Designing a minibinder against a Cellulophaga response regulator receiver

A phenylalanine on one of the target's helices is the landmark of this site, with an isoleucine and a glycine nearby, an aspartate at one end and lysines at the other. The target is a response regulator receiver from Cellulophaga, possibly one domain of a larger protein, and the binder is a 75-residue minibinder. All structures and binding effects here are inferred by computation, not observed.

Target sequence: MIEYVEKACVIDDDPISVFGLKKVLRKTNLCKDIIVYQNGFEAITSLKELLEIKKNLPPIIFLDLNMPIMDGWDFLEDFIKIPETDRENVKIYIISSSVDPRDLLKAKSYSEVNNFFVKPITTTDIQKVIDEISQ

Starting binder sequence: SDTLRALVDEYAGYIAAFLFNDDDDDDREEAYELLAKVLGIDVNKMRSFSPSNFTPDELSDPDAFSDALIKLIEQ

Folding the sequences together gives this model.
């Protein structure tokens, strides 16, 4: 059993998108476990609870931009308020249904965001993630 | 029809990826059920789709694939 990380977090409300990403994550053996949140509020609340009980955050987060209640940008704004020492080992990958230049430019403004991928996510996309974490 | 077009445009890439590009996918039945639900079609109709319903040009061109898929759904 060879997985590159213990856990990946998927923040996405679209069941088809989540199904497709899980399928690729399993095929590539990126992670041992997958945890899913359906919006930014559920996600940030749960991550803060992990920190309150002195547990590590998931090392990889796949973040959709368009979600109800609290979108991906709202999640990012709250995530960067977490002290850097608590989140420094977390890599965030934005996933989006479109290649809007404004979203790409905005994503680059966050040093916490490692890459931006267009749905459906492929094994080639996840191989780029694997290459980045294996450096 | 406008709604179907929007859904097909959004999910055509997933249809190709889940149903046609992975011969040994244990998750195929779950994919049928999810896609049928989202597209608003009978799951048995979803199961009937195969690469043989499409020309090679249709399989390789996203817009042509979406057009062909809509025709197939509306039959």
């Amino acid at each position: 059993m060879i997985e590159y990380v213990e856990k990946a977090c998927v923040i996405d409300d679209d069941p088809i998108s989540v199904f497709g990403l899980k399928k690729v994550l399993r095929k590539t053996n990126l992670c041992k476990d997958i945890i899913v949140y359906q919006n930014g509020f559920e996600a940030i609340t749960s991550l803060k609870e992990l920190l309150e009980i002195k547990k590590n955050l998931p090392p990889i987060i796949f973040l959709d931009l368009n979600m109800p209640i609290m979108d991906g940008w709202d999640f990012l704004e709250d995530f960067i308020k977490i002290p850097e020492t608590d989140r420094e080992n977390v890599k965030i990958y934005i996933i989006s249904s479109s290649v809007d230049p404004r979203d790409l430019l905005k994503a680059k403004s966050y040093s916490e965001v490692n890459n931006f991928f267009v749905k459906p996510i492929t094994t080639t996309d996840i191989q780029k993630v694997i290459d980045e974490i294996s450096q | 029809s406008d709604t179907l077009r929007a859904l097909v445009d959004e999910y055509a890439g997933y249809i190709a990826a889940f149903l046609f590009n992975d011969d040994d996918d244990d998750d195929r039945e779950e994919a049928y059920e999810l896609l049928a639900k989202v597209l608003g079609i009978d799951v048995n109709k979803m199961r009937s789709f195969s690469p043989s319903n499409f020309t090679p040009d249709e399989l390789s061109d996203p817009d042509a694939f979406s057009d062909a898929l809509i025709k197939l759904i509306e039959q």

At the start, the binder's first helix presents Tyr11, Tyr14 and Phe18 to the target. An acidic loop follows, near target Lys23, and the second helix lies against target Ile16 and Phe19. Every mutation is in the binder, and each mutant is compared with its parent, the best design so far.

The first mutant combines p.Tyr14Phe and p.Ala31Asn. Binder Tyr14 rests against target Ile16, Ser17, Lys119 and Pro120, while Ala31, on the second helix, touches target Phe19. The resulting binder is predicted to be far looser than the parent. No reliable pose emerges, so contacts cannot explain the loss. Removing the hydroxyl, placing a polar amide against an aromatic ring, or both could be responsible.

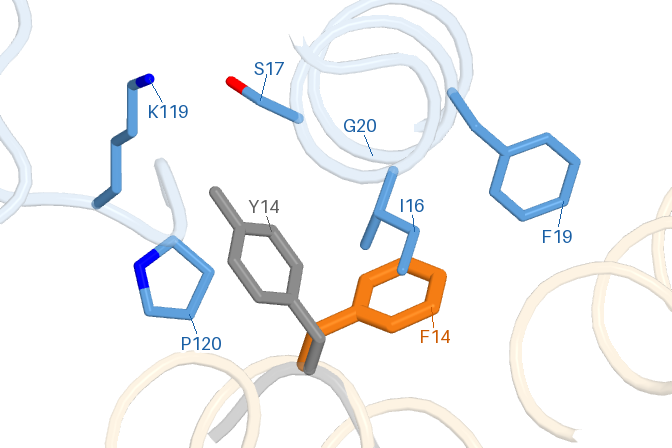
The p.Tyr14Phe site, with the mutant laid onto the parent's pose, shows the old side chain in gray, the new in orange and target residues including Ile16, Ser17 and Pro120 in blue. Here and below, any dashes link polar atoms that lie close in one sampled model; some don't hold up in repeat predictions, and the text doesn't count them.

Next, p.Tyr14Met replaces the same tyrosine, and p.Glu30Ile replaces a second-helix glutamate lying against target Phe19. The pair is likely a large setback. The complex cannot be modelled with confidence, though a flexible methionine may be a poor substitute for a flat ring between the target's helix and loop.

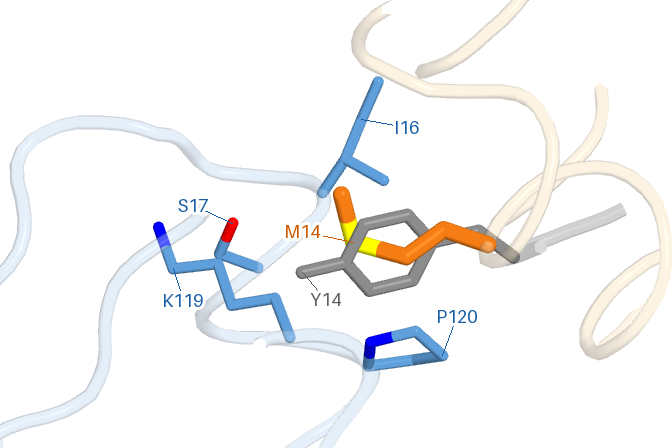
The p.Tyr14Met mutation is shown with target Ile16, Ser17, Lys119 and Pro120.

The following mutant carries p.Asp22Tyr, p.Asp27Trp and p.Ala31Met. In the binder's loop, Asp22 has no lasting target contact, while Asp27, like Ala31, touches target Phe19. My read is a large predicted loss in affinity. With no dependable pose, I can only suggest crowding around target Phe19 or the removal of negative charge near a basic surface.

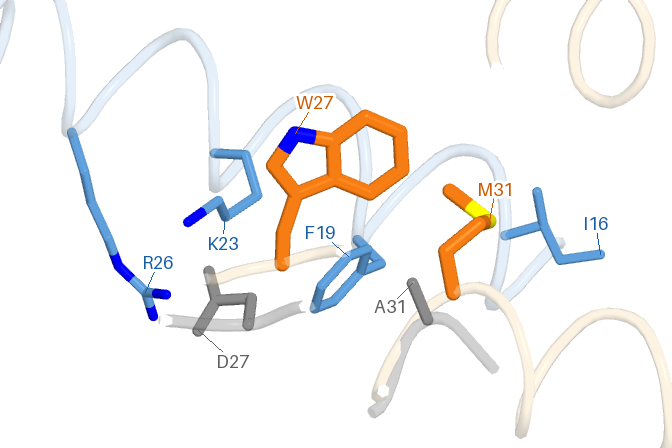
The p.Asp27Trp and p.Ala31Met mutations appear with target Ile16, Phe19, Lys23 and Arg26.

Still on the starting design, p.Glu10Arg and p.Tyr11Asn alter the first helix. Binder Glu10 sits near the like charge of target Asp14, and binder Tyr11 hydrogen-bonds to that aspartate while leaning on it and on target Ile16. The direction of predicted binding is upward, and this mutant becomes the parent. Arg10 forms a salt bridge with target Asp14, and Asn11 keeps the hydrogen bond and the isoleucine contact. Binder Tyr14 also gains a hydrogen bond to the backbone of target Ile121, although binder Asp25 loses its salt bridge to target Lys23. Turning repulsion into attraction is a plausible cause, but neither mutation is tested alone.

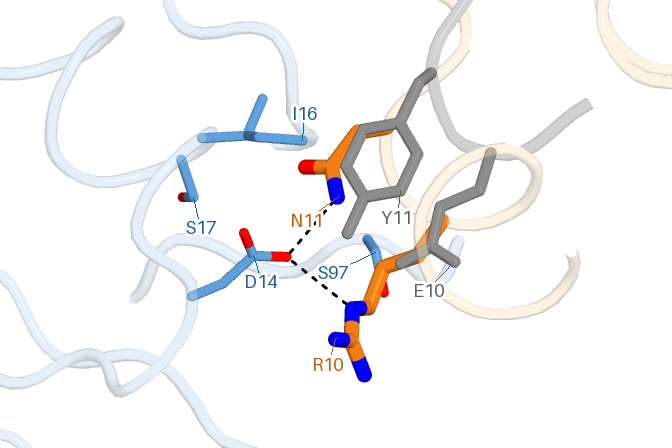
The p.Tyr11Asn and p.Glu10Arg mutations are drawn with target Asp14, Ile16, Ser17 and Ser97.

Then p.Asn11Tyr restores the tyrosine facing target Asp14 and Ile16, and p.Ala31Leu enlarges the side chain touching target Phe19. The result is modelled as a tighter binder than the parent, and both mutations are carried forward. Tyr11 keeps the hydrogen bond and again lies against the aspartate, while Leu31 meets target Phe19. Binder Phe18 now reaches target Lys23 and Val24, and binder Tyr14 gives up its backbone hydrogen bond. Both larger side chains probably bury more surface.

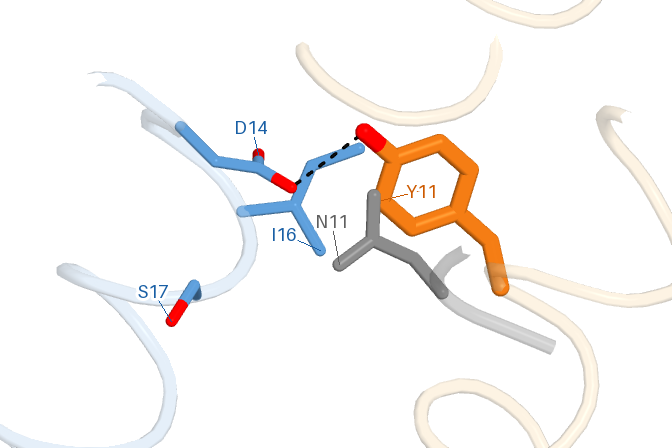
The p.Asn11Tyr mutation is shown beside target Asp14, Ile16 and Ser17.

The next pair is p.Tyr14Trp and p.Asp27Gln. In this parent, Tyr14 contacts target Ile16, Ser17 and Pro120, and Asp27 touches target Phe19 while forming salt bridges with target Lys23 and Arg26. These mutations are likely a major setback. No trustworthy pose is found. The indole may be too large for the tyrosine's space, and a neutral glutamine cannot form the salt bridges.

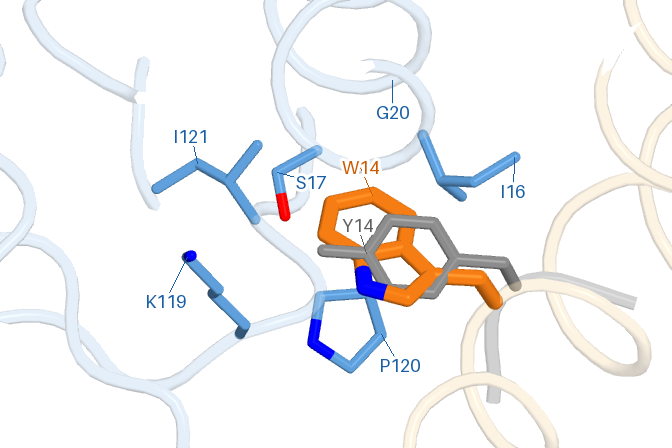
The p.Tyr14Trp mutation appears among target Ile16, Ser17, Gly20, Lys119, Pro120 and Ile121.

Another mutant joins p.Ala17Pro, at a first-helix position that only grazes target Pro120, with p.Glu30Lys, at a contact with target Phe19. Here I read no real difference in predicted affinity, and the parent stays. Pro17 makes no lasting contact, Lys30 still lies on the target's ring, and the salt bridge from binder Asp25 to target Lys23, present in this parent, disappears. Position 30 may use mainly the methylene stretch that glutamate and lysine share.

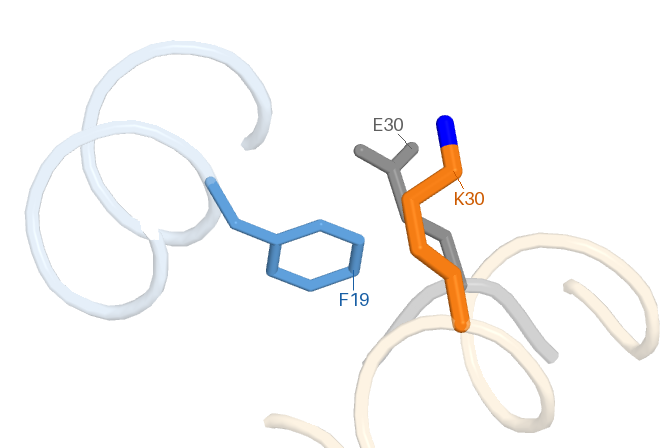
The p.Glu30Lys mutation is drawn beside target Phe19.

With p.Phe18Tyr and p.Leu31Ile, the residues replaced are a ring covering target Gly20, Lys23 and Val24 and a leucine against target Phe19. Predicted binding moves sharply downward. Tyr18 hydrogen-bonds to the backbone of target Gly20 but loses target Val24, while Ile31 keeps the phenylalanine contact. Binder Leu34 leaves target Ile16, and binder Asp25 loses its salt bridge. The hydroxyl may displace the ring from a nonpolar patch, or the isoleucine's branching may disturb how the second helix sits.

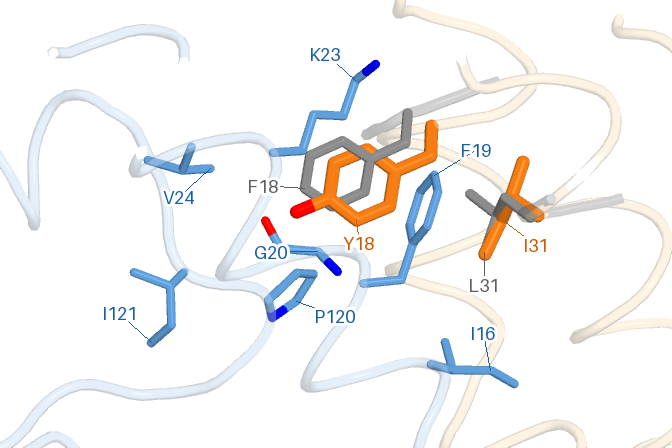
The p.Phe18Tyr and p.Leu31Ile mutations are shown with target residues including Phe19, Gly20, Lys23 and Val24.

Now p.Tyr11Asn returns, alongside p.Glu30Val. The tyrosine engages target Asp14 and Ile16, and the glutamate touches target Phe19. This binder is expected to hold the target far more loosely than the parent does. Val30 keeps its contact, but Asn11 has no hydrogen bond to the aspartate and only brushes the isoleucine. Asparagine seems an unreliable partner here, and its earlier success may have owed more to the accompanying arginine, though the valine could share in this loss.

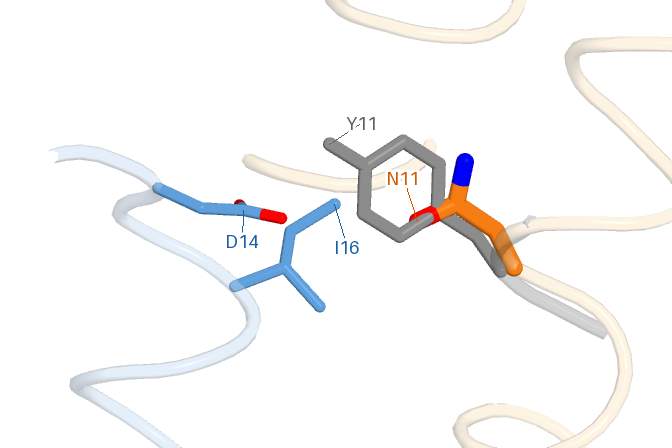
The p.Tyr11Asn mutation appears with target Asp14 and Ile16.

The next mutant pairs p.Ala16Asn, at a first-helix position with no persistent target contact, and p.Val38Ala, where the second helix meets target Ile16. Together they are likely an improvement, and the mutant becomes the parent. Asn16 stays off the target, and Ala38 scarcely reaches the isoleucine. The salt bridge to target Lys23 passes from binder Asp25 to Asp24. These contacts do not explain the gain.

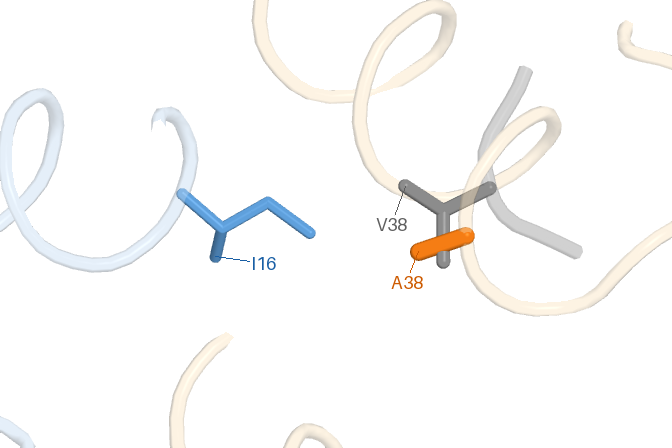
The p.Val38Ala mutation is shown beside target Ile16.

On this parent, p.Tyr11Asn and p.Phe18Thr replace the ring at target Asp14 and Ile16 and the ring over target Gly20, Lys23 and Val24. My read is a steep fall in computed affinity. The mutant has no convincing pose. Short polar side chains probably cannot fill the space the rings occupy, particularly over a glycine, which has no side chain to meet them.

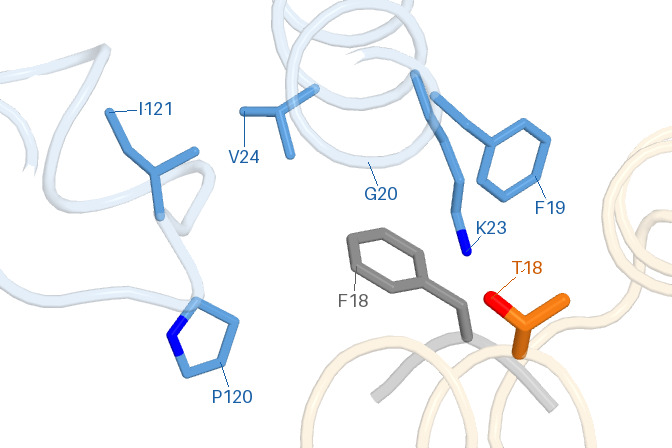
The p.Phe18Thr mutation is drawn with target residues including Gly20, Lys23 and Val24.

Prolines enter the first helix with p.Gly13Pro and p.Ala17Pro. Binder Gly13 just brushes target Pro120, and binder Ala17 has no regular partner. Predicted binding moves in neither direction, so the parent stands. Pro13 settles against target Pro120, while Pro17 stays clear. The added contact may be worth little, or may be offset by the strain prolines put on a helix.

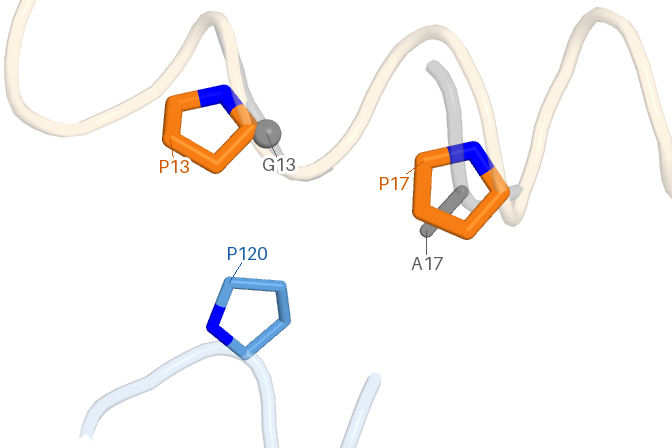
The p.Gly13Pro and p.Ala17Pro mutations appear with target Pro120.

Next come p.Tyr11Trp and p.Leu35Met. Both old residues touch target Ile16, the leucine from the second helix, and the tyrosine also lies against and hydrogen-bonds to target Asp14. The resulting binder is modelled as much looser than the parent. Trp11 keeps the hydrogen bond but no longer rests on the aspartate, and both new residues still reach the isoleucine. Binder Tyr14 even gains a hydrogen bond to target Ser17. The contacts hardly account for so large a loss, though a poorly fitting indole or a more mobile methionine might.

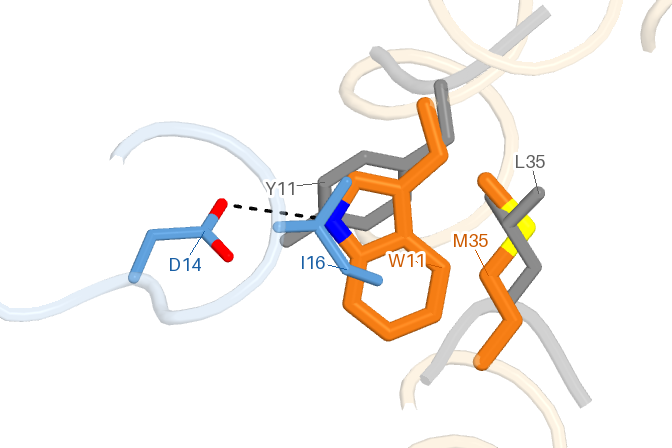
The p.Tyr11Trp and p.Leu35Met mutations are shown with target Asp14 and Ile16.

In p.Tyr11Ile and p.Phe18Met, nonaromatic hydrophobic residues replace the tyrosine bonded to target Asp14 and the phenylalanine over target Gly20, Lys23 and Val24. This is likely a severe setback. Ile11 touches only target Ile16, and Met18 trades target Val24 for Phe19. Binder Asp24 loses its salt bridge, and binder Leu34 parts from target Ile16. Hydrophobicity alone appears insufficient at one or both positions.

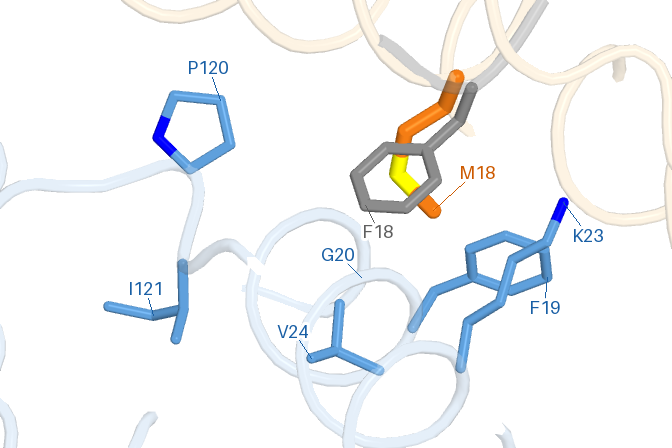
The p.Phe18Met mutation is drawn with target residues including Phe19, Gly20, Lys23 and Val24.

Another mutant combines p.Gly13Pro, p.Met46Ile and p.Asp61Asn. The glycine skims target Pro120, while binder Met46, in the third helix, and Asp61, in a loop, have no sustained target contact. I read this as a gain in predicted affinity, and all three are carried forward. Pro13 lies against target Pro120, which binder Phe18 now reaches too, and Ile46 and Asn61 stay off the target. Better cover of the target's proline may help, but Pro13 brought no gain when paired with Pro17, so the other mutations may contribute indirectly.

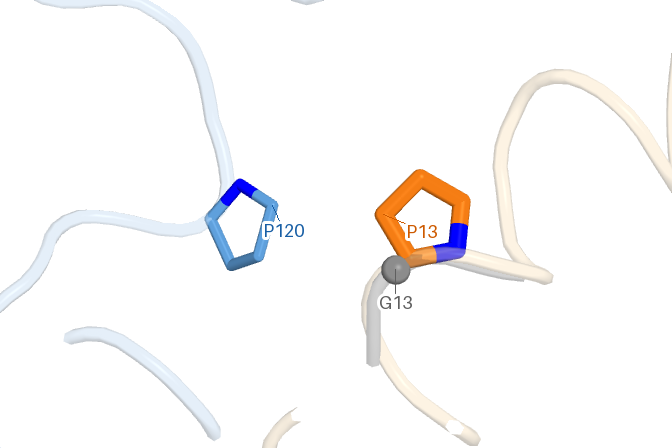
The p.Gly13Pro mutation appears beside target Pro120.

Then p.Pro13Ala changes that contact with target Pro120, and p.Asp22Ser removes a loop aspartate that by now forms salt bridges with target Lys23 and Lys27. Predicted binding stays about level, and the parent is retained. Ala13 still touches the target's proline. Ser22 has no stable partner, but binder Asp23 picks up target Lys27. A small nonpolar side chain seems sufficient at position 13, and neighbouring aspartates can apparently stand in for one another.

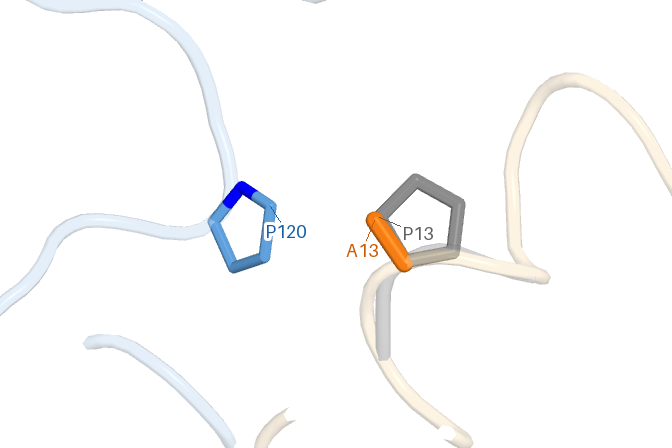
The p.Pro13Ala mutation is shown beside target Pro120.

The best design overall carries p.Glu10Arg, p.Gly13Pro, p.Ala16Asn, p.Ala31Leu, p.Val38Ala, p.Met46Ile and p.Asp61Asn. It is predicted to bind far better than the starting design, and its interface is modelled with confidence.

Final binder sequence: SDTLRALVDRYAPYINAFLFNDDDDDDREELYELLAKALGIDVNKIRSFSPSNFTPDELSNPDAFSDALIKLIEQ

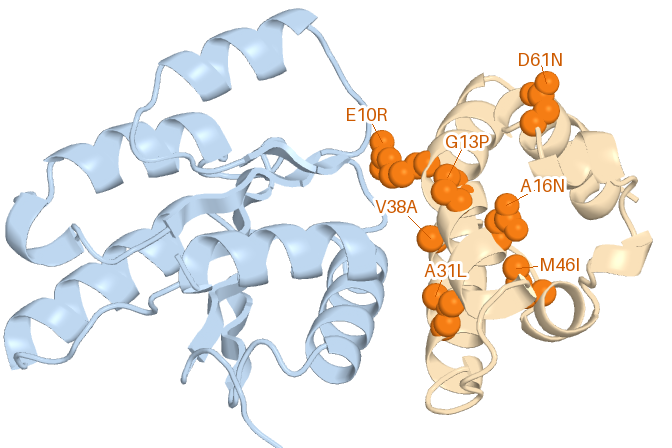
The whole final complex shows the target in pale blue and the binder in pale orange, with side chains that differ from the start as orange spheres.

The predictions favor a binder whose first helix presents three aromatic residues: Tyr11 to hydrogen-bond with target Asp14 and cover Ile16, Tyr14 to lie among target Ile16, Ser17 and Pro120, and Phe18 to span target Gly20, Lys23, Val24 and Pro120. Proline or alanine at binder position 13 suits target Pro120. On the second helix, the favored design uses Leu31, Leu34 and Leu35 to cover the target's nonpolar Pro15, Ile16 and Phe19, while position 30 accepts glutamate or lysine and position 38 can be small.

They also favor an acidic loop facing target Lys23 and Lys27, and probably no acid at binder position 10 beside target Asp14, although the Arg10 salt bridge is not among the final contacts. The changes to avoid are replacing binder Tyr14 or Phe18, even conservatively, and replacing Tyr11 once Arg10 is present. Valine or isoleucine at binder position 30, and loss of binder Asp27, likewise appear only in mutants with large predicted losses. Each of these comes with other mutations, so its individual cost remains an inference.